Biochemist: The target is small ribosomal subunit protein bS6 from Actinomycetota: MRPYEIVVILDAHLEEAAVQAVINRTGELLSASGGQLTRADKWGKRRLAYEIDHRSEGYYLLMEVSVEPDAVSELDRSLRLTEGVVRHKIVRMPEHSGARAARPRADEPALAGPEHTE

The starting nanobody, numbered sequentially like the target, is: QVQLVESGGGLVQPGGSLRLSCVASGFTGRVISENWFRQAPGKEREFVAGVDTFFELYYYADSVKGRFTVSRDDAKNTVYLQMNSLKPEDTGVYYCKREDAEYPYDLWGQGTQVTVSS

This is the structural model for those sequences.
Amino acid sequence: MRPYEIVVILDAHLEEAAVQAVINRTGELLSASGGQLTRADKWGKRRLAYEIDHRSEGYYLLMEVSVEPDAVSELDRSLRLTEGVVRHKIVRMPEHSGARAARPRADEPALAGPEHTE
Amino acid sequence: QVQLVESGGGLVQPGGSLRLSCVASGFTGRVISENWFRQAPGKEREFVAGVDTFFELYYYADSVKGRFTVSRDDAKNTVYLQMNSLKPEDTGVYYCKREDAEYPYDLWGQGTQVTVSS
């Protein structure tokens, strides 16, 4: 089991129940693969740095999960297919034997998503 | 007290360059995105360029692509806008905007004037 961080941008018009459903589905998928959802932070609506399909706002959700690396692709696919998920990124967190109290980085970027430079 | 302070504006000739800075202070959360907007006299404020820090995605308005570059210095809590090949239509007041995980309120800096004139 390895720790991963998932950052999700959801459609800003989703109701709370739909946001919670994304969290619940993620937890169910993880349980089926022997992993677990260890944290879910609802950061809420924020103005997007950019326009995505004419959207100026998105709902930011942070999740921490523990899962086998070979199950990450299924997690990624589930999020890609989920209605209301505008964008997501899964980042493997550094492992710290016995020292989880300090988070390695709160804003550590991953290279899983496209870098949009023009 | 949270604050955004823009600087680096000025008067330049067409074809010239300027580098704008935006210093953020007093924020306690993770930075979600950092953006530049501009407002010409008699026009609405428009998006210029920005970065989503989690996804490391950089965005540019069509009118500035290839001429402007966003960069960050996390140690100084500063975002930059390098403006090259400036045109008269780039004239306006430039504003930065930060989206922060722990500060959900709308906050703008005071802006910095950029004037491109022969």

Structural biologist: Every structure and verdict here comes from computed predictions, not from measured affinities.

Biochemist: The first variant is G26R, in CDR1, where the glycine has no steady contact with the target. What happens?

Structural biologist: It is predicted to bind more weakly, and its placement becomes uncertain. No lost contact explains that, so we keep the starting design as the baseline.

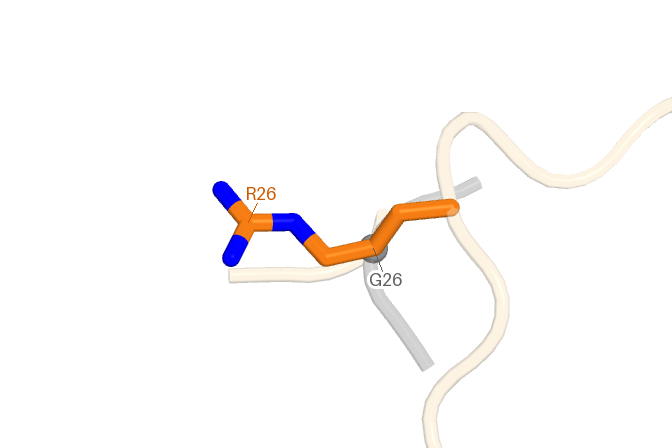
G26R on the baseline pose, with no target residue near enough to draw; close-ups show old side chains gray, new ones orange and target residues blue. In every panel, a dashed line is a polar contact in that particular model; the description keeps to bonds found in a majority of the models.

Biochemist: What about I32V/Y58L/Y59I/D100G? I32 rests against the target's W43, R46 and Y60, while Y58 has no regular partner. Y59 meets target Y50 and hydrogen-bonds to R87, and D100's backbone bonds to target R46.

Structural biologist: The modelled interface deteriorates sharply, leaving no reliable pose. Trimming I32 and removing Y59's hydroxyl could both hurt, but the swaps can't be judged separately.

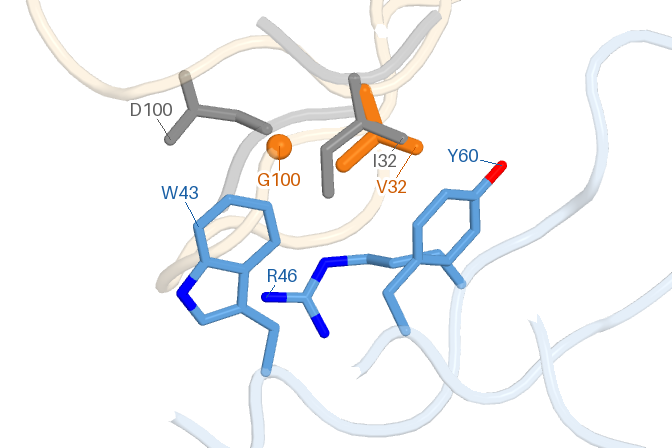
I32V and D100G on the baseline pose, with target W43, R46 and Y60.

Biochemist: Next is R30I/N35F/F54Y/E99L. On the target, R30 pairs with E5 and leans on W43, N35 touches A49, F54 meets V7 and W43 with a backbone bond to K89, and E99 touches R46.

Structural biologist: This scores far below the baseline and can't be docked with confidence. Replacing charged side chains beside oppositely charged partners may contribute.

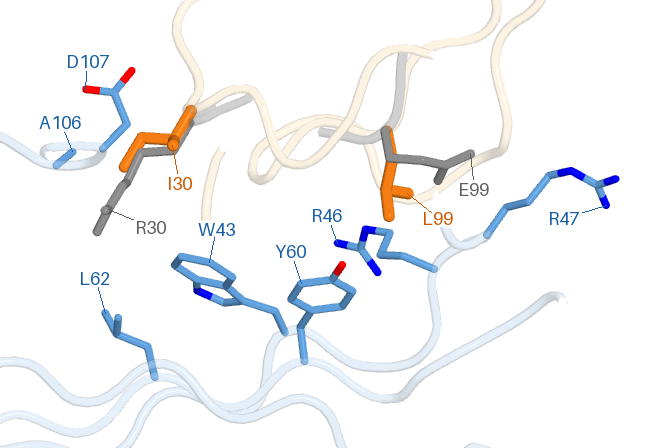
R30I and E99L on the baseline pose, near target W43, R46 and Y60.

Biochemist: And Y58Q, at that CDR2 position with no regular partner?

Structural biologist: Predicted affinity is essentially unchanged, so the baseline stays. The glutamine finds no partner either, though the pose shifts and binder L57 leaves target R87. The ring seems dispensable.

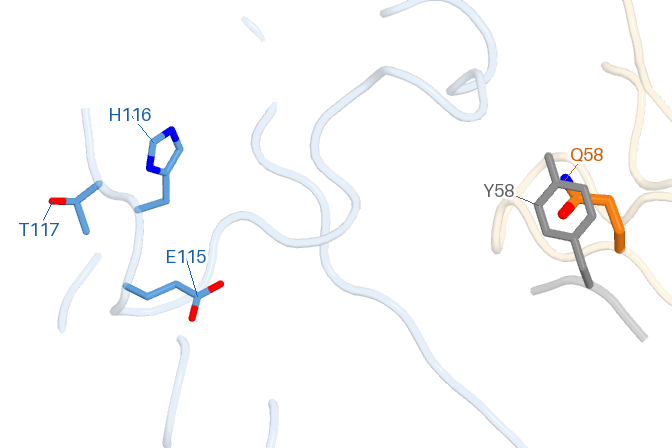
Y58Q, with target E115, H116 and T117.

Biochemist: E99D shortens the CDR3 acid lying against target R46. Does that matter?

Structural biologist: It scores level with the baseline and isn't kept. The aspartate forms a salt bridge with R46 in a shifted pose, so a new ion pair doesn't guarantee a gain.

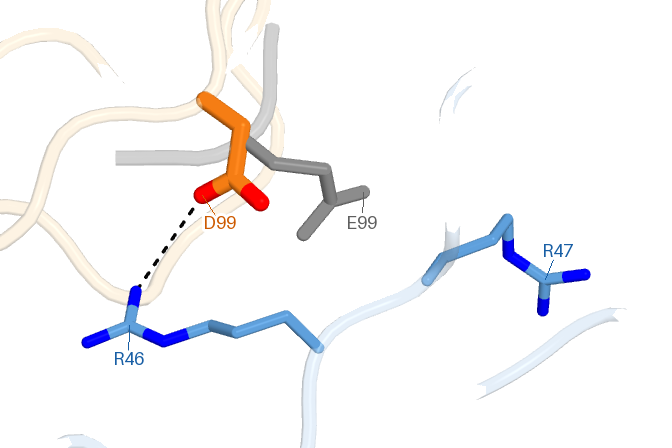
E99D, with target R46 and R47.

Biochemist: How about E56F? This CDR2 glutamate touches target P109.

Structural biologist: Predicted affinity decreases steeply, and no dependable pose emerges. A bulky, nonpolar ring may suit this spot poorly, though the proline contact alone doesn't explain it.

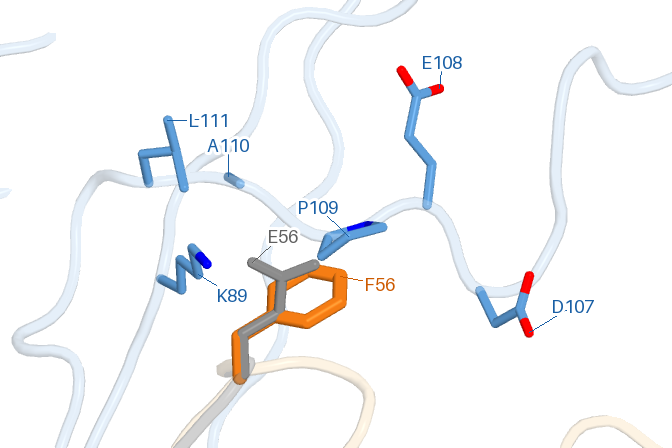
E56F on the baseline pose, with target K89 and D107 through L111.

Biochemist: Next door, L57E replaces a leucine resting on target R87.

Structural biologist: That is predicted to bind more tightly and becomes the baseline. The pose adjusts and E57 forms a salt bridge with R87. A carboxylate presumably complements the positive guanidinium group better than leucine can.

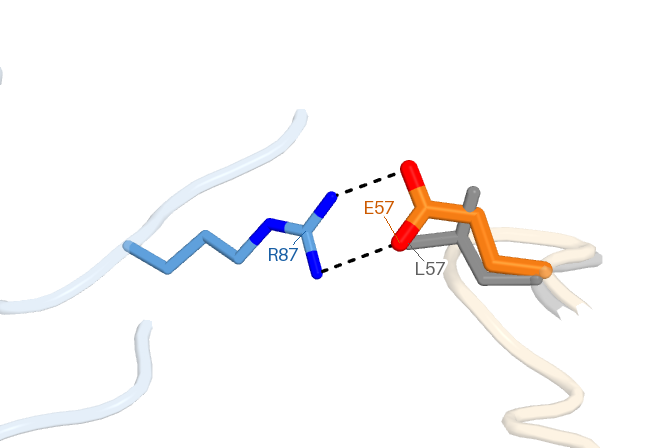
L57E with target R87, the old binder overlaid on the new pose.

Biochemist: Then R30Y/V31T/E57I/Y105D? R30 engages target E5 and W43, E57 holds that new bridge, and V31 and Y105 lack lasting contacts.

Structural biologist: It scores far below the baseline, with no trustworthy placement. Giving up the salt bridges to target E5 and R87 is a plausible cause, though any of the swaps could contribute.

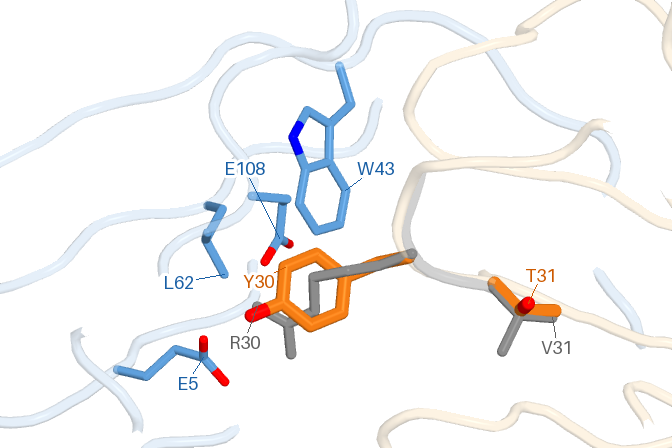
R30Y and V31T on the baseline pose, with target E5, W43, L62 and E108.

Biochemist: What does R30Y do alone, replacing the arginine at target E5 and W43?

Structural biologist: The modelled interface deteriorates. In a shifted pose, the tyrosine lies against target W43, L62 and R105 but makes no bond to E5. In this setting, ring packing apparently doesn't repay the lost salt bridge.

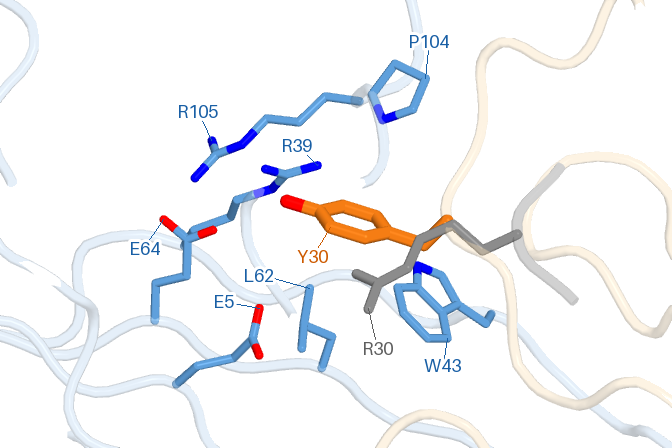
R30Y, with target residues including E5, W43, L62 and R105.

Biochemist: And Y59L? This CDR2 tyrosine touches target A49 and Y50 and hydrogen-bonds to R87.

Structural biologist: Predicted affinity decreases. The binder moves, and leucine meets target Y50 and I52 but no longer A49. It has no hydroxyl for R87, which probably contributes.

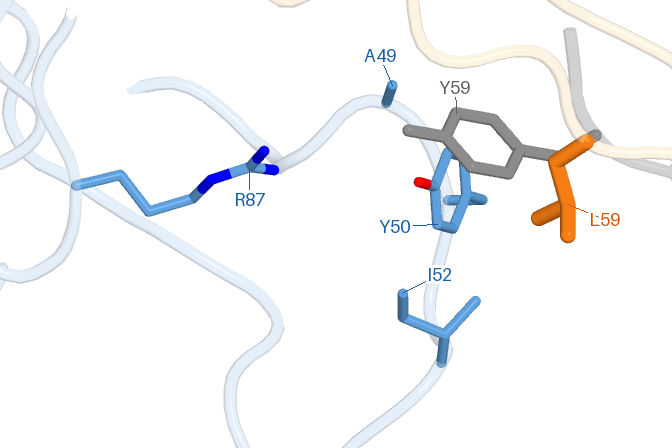
Y59L, with target A49, Y50, I52 and R87.

Biochemist: Now S33G/F54Y/A101N/Y103D. S33 grazes target R47 and A49, and Y103 grazes R46. F54 meets target V7, W43 and the K89 backbone bond as before, while A101 touches W43 and bonds through its backbone to R46.

Structural biologist: This is predicted to bind much more weakly. As the pose shifts, Y54 trades target W43 for a hydrogen bond to E5, N101 keeps alanine's contacts, and G33 and D103 make none consistently. Lost packing may outweigh the added bond, but no swap is isolated.

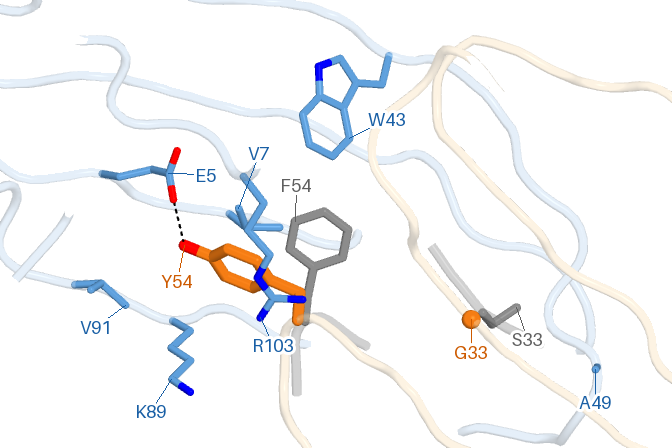
F54Y and S33G, with target residues including E5, V7, W43 and A49.

Biochemist: What about G26R on the E57 baseline, where the glycine still has no steady partner?

Structural biologist: The modelled interface deteriorates substantially. The pose changes and the arginine only brushes target E118, which hardly accounts for so large a drop.

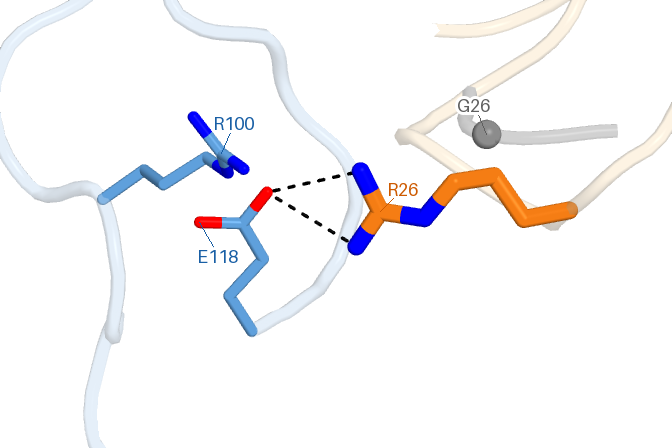
G26R with target R100 and E118, the old binder overlaid on the new pose.

Biochemist: Consider R30Y/I32L/D52L/E102Y. R30 engages target E5 and W43, and I32 meets W43, R46 and Y60. D52 and E102 only skim target Y60 and R46, respectively.

Structural biologist: Predicted affinity increases, and the whole set enters the baseline. In the new pose, Y30 hydrogen-bonds to target E5 and also contacts W43, L62, R100 and R103. L32 keeps isoleucine's partners, and binder L52 meets target I52. Y102 hydrogen-bonds to target D41 and W43 and lies against W43 and P104. E57 adds packing with target R87, while F54 loses its backbone bond to K89.

Biochemist: Yet R30Y alone scores below its baseline.

Structural biologist: Its effect seems to depend on context. The accompanying swaps may let its hydroxyl reach target E5, but the credit belongs to the group.

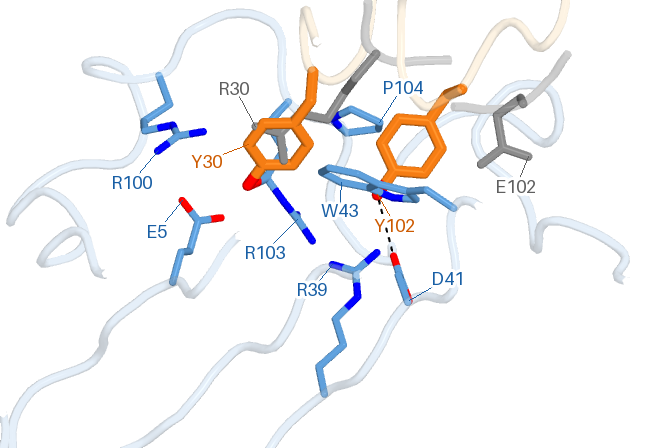
E102Y and R30Y, with target residues including E5, D41, W43, R103 and P104.

Biochemist: What about F55P? This CDR2 ring sits among target V7, I9, R87, H88 and K89.

Structural biologist: It scores far below the baseline, and its position can't be resolved confidently. Proline probably can't cover that broad patch of strands, and it also constrains the loop's backbone.

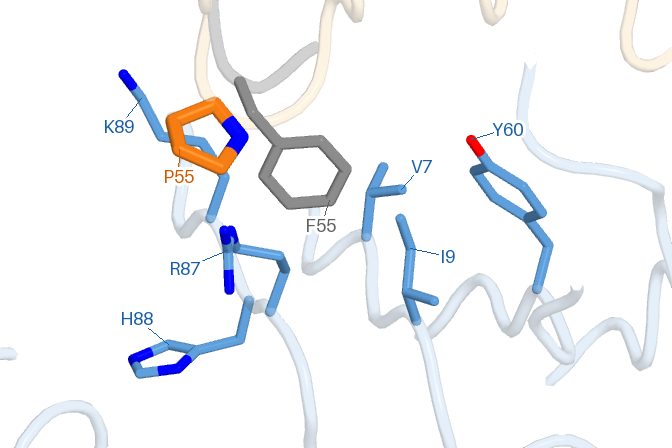
F55P on the baseline pose, with target V7, I9, Y60, R87, H88 and K89.

Biochemist: And G26R on this baseline, with the glycine again making no steady contact?

Structural biologist: Predicted affinity holds about even, and the glycine stays. The arginine finds no partner. Its cost evidently varies with the surrounding design, but it helps in none of these settings.

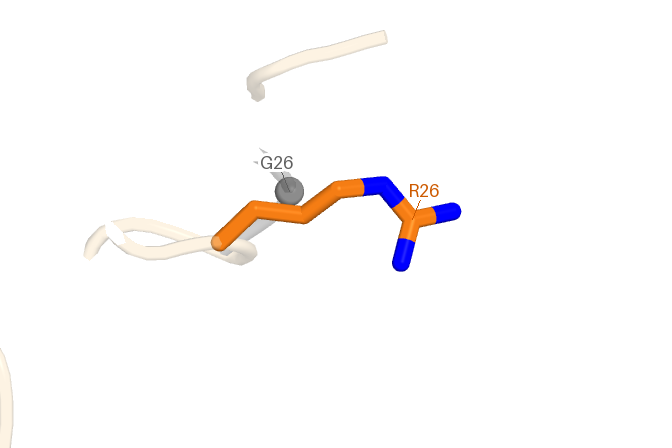
G26R, the old binder overlaid on the new pose, with no target residue near enough to draw.

Biochemist: F54P replaces the CDR2 ring touching target V7 and W43. How does it fare?

Structural biologist: The modelled interface improves, so P54 joins the baseline. Proline keeps target V7 and gives up W43, while binder Y30 now reaches V7 too. The smaller residue may make room for Y30 or steady the loop. Neighbouring phenylalanines can respond very differently to the same swap.

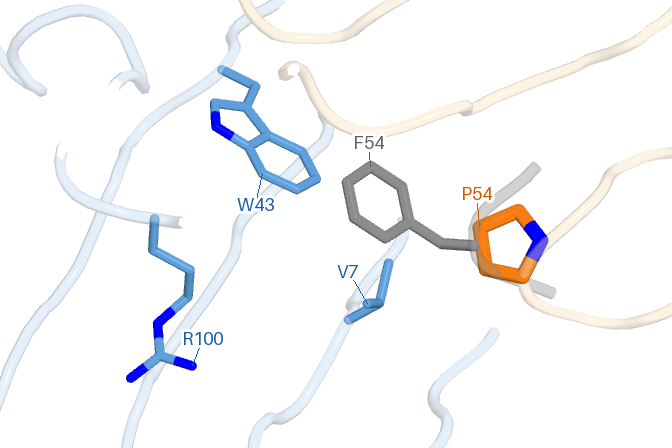
F54P, with target V7, W43 and R100.

Biochemist: Then L52K? The binder's leucine now nestles against target I9, Y50 and I52, with a backbone bond to Y50.

Structural biologist: It is predicted to bind far more weakly, without a credible pose. Burying a charge among those largely nonpolar side chains is likely costly.

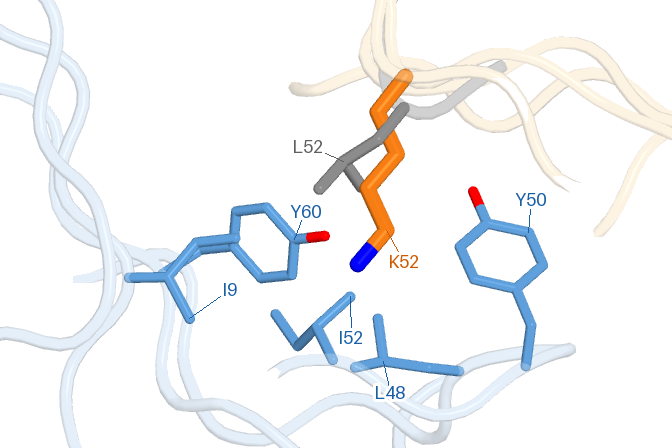
L52K on the baseline pose, with target I9, L48, Y50, I52 and Y60.

Biochemist: What about V51S/Y59F/Y102A/D106G? V51 grazes target Y50, Y59 rests on it, and D106 has no regular partner. Y102 bonds to target D41 and W43 and also touches R103 and P104.

Structural biologist: Predicted affinity decreases greatly. S51 still grazes target Y50, F59 meets Y50 and I52, and A102 and G106 have no lasting contacts. In the shifted pose, binder P104 gains a backbone bond to target R46, but A101 loses its own. Y30's bond to target E5 and E57's packing on R87 also go. Removing Y102 is my main suspect, though it isn't isolated.

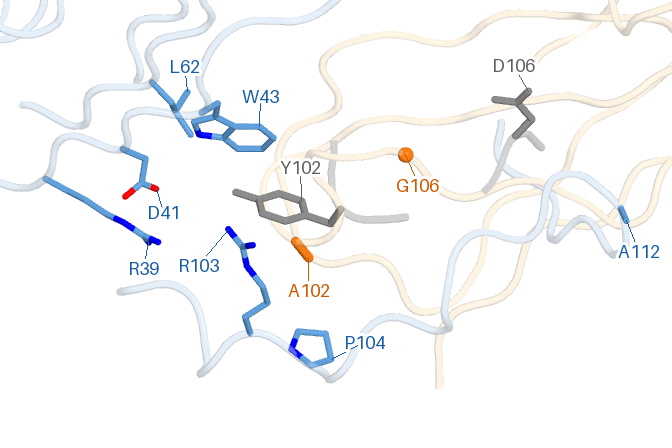
Y102A and D106G, with target residues including D41, W43, R103 and P104.

Biochemist: And Y30M? The tyrosine hydrogen-bonds to target E5 and lies against V7, W43 and R103.

Structural biologist: The modelled interface deteriorates markedly. Methionine touches only target E5 and V7, with no hydrogen bond. The pose shifts, breaking A101's bond to target R46 and Y102's bonds to D41 and W43. The tyrosine in CDR1 thus appears to help position CDR3.

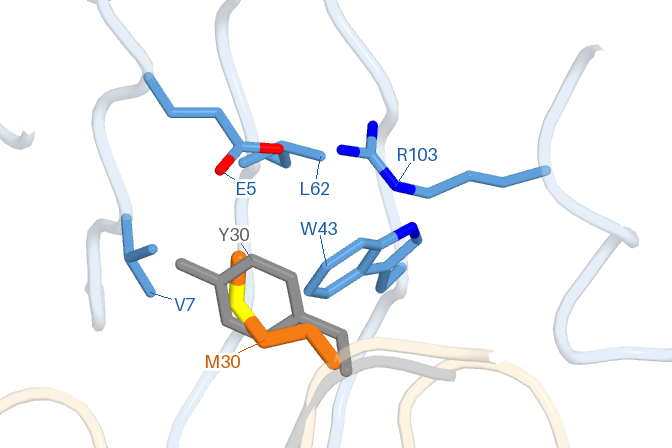
Y30M, with target E5, V7, W43, L62 and R103.

Biochemist: Which design comes out best overall?

Structural biologist: The one carrying R30Y/I32L/D52L/F54P/L57E/E102Y. It scores far above the start and has a confidently modelled interface.

Its sequence is: QVQLVESGGGLVQPGGSLRLSCVASGFTGYVLSENWFRQAPGKEREFVAGVLTPFEEYYYADSVKGRFTVSRDDAKNTVYLQMNSLKPEDTGVYYCKREDAYYPYDLWGQGTQVTVSS

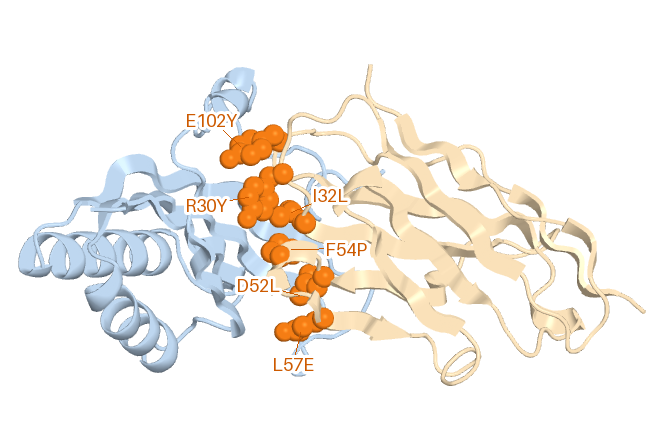
The final complex, with the target pale blue, the binder pale orange and side chains that differ from the start as orange spheres.

Biochemist: So what does this target want from a binder?

Structural biologist: The predictions favor tyrosines at binder positions 30 and 102, introduced together with L32 and L52. Their rings share target W43, while they hydrogen-bond to E5 and D41, respectively. Binder L32 and A101 also cover W43, and A101's backbone and the acidic E99 engage target R46.

In CDR2, they favor a nonpolar residue at 52 against target I9, Y50 and I52, a compact proline at 54 beside V7, and a large ring at 55 spanning V7, I9 and R87 through K89. An acid at 57 complements target R87, while Y59 and framework F47 rest on target Y50.

The predictions argue against lysine at 52, proline at 55, phenylalanine at 56, leucine at 59 and methionine at 30. Arginine at 26 is neutral at best. Above all, they favor preserving the tyrosines around target W43 and the nonpolar contacts of CDR2.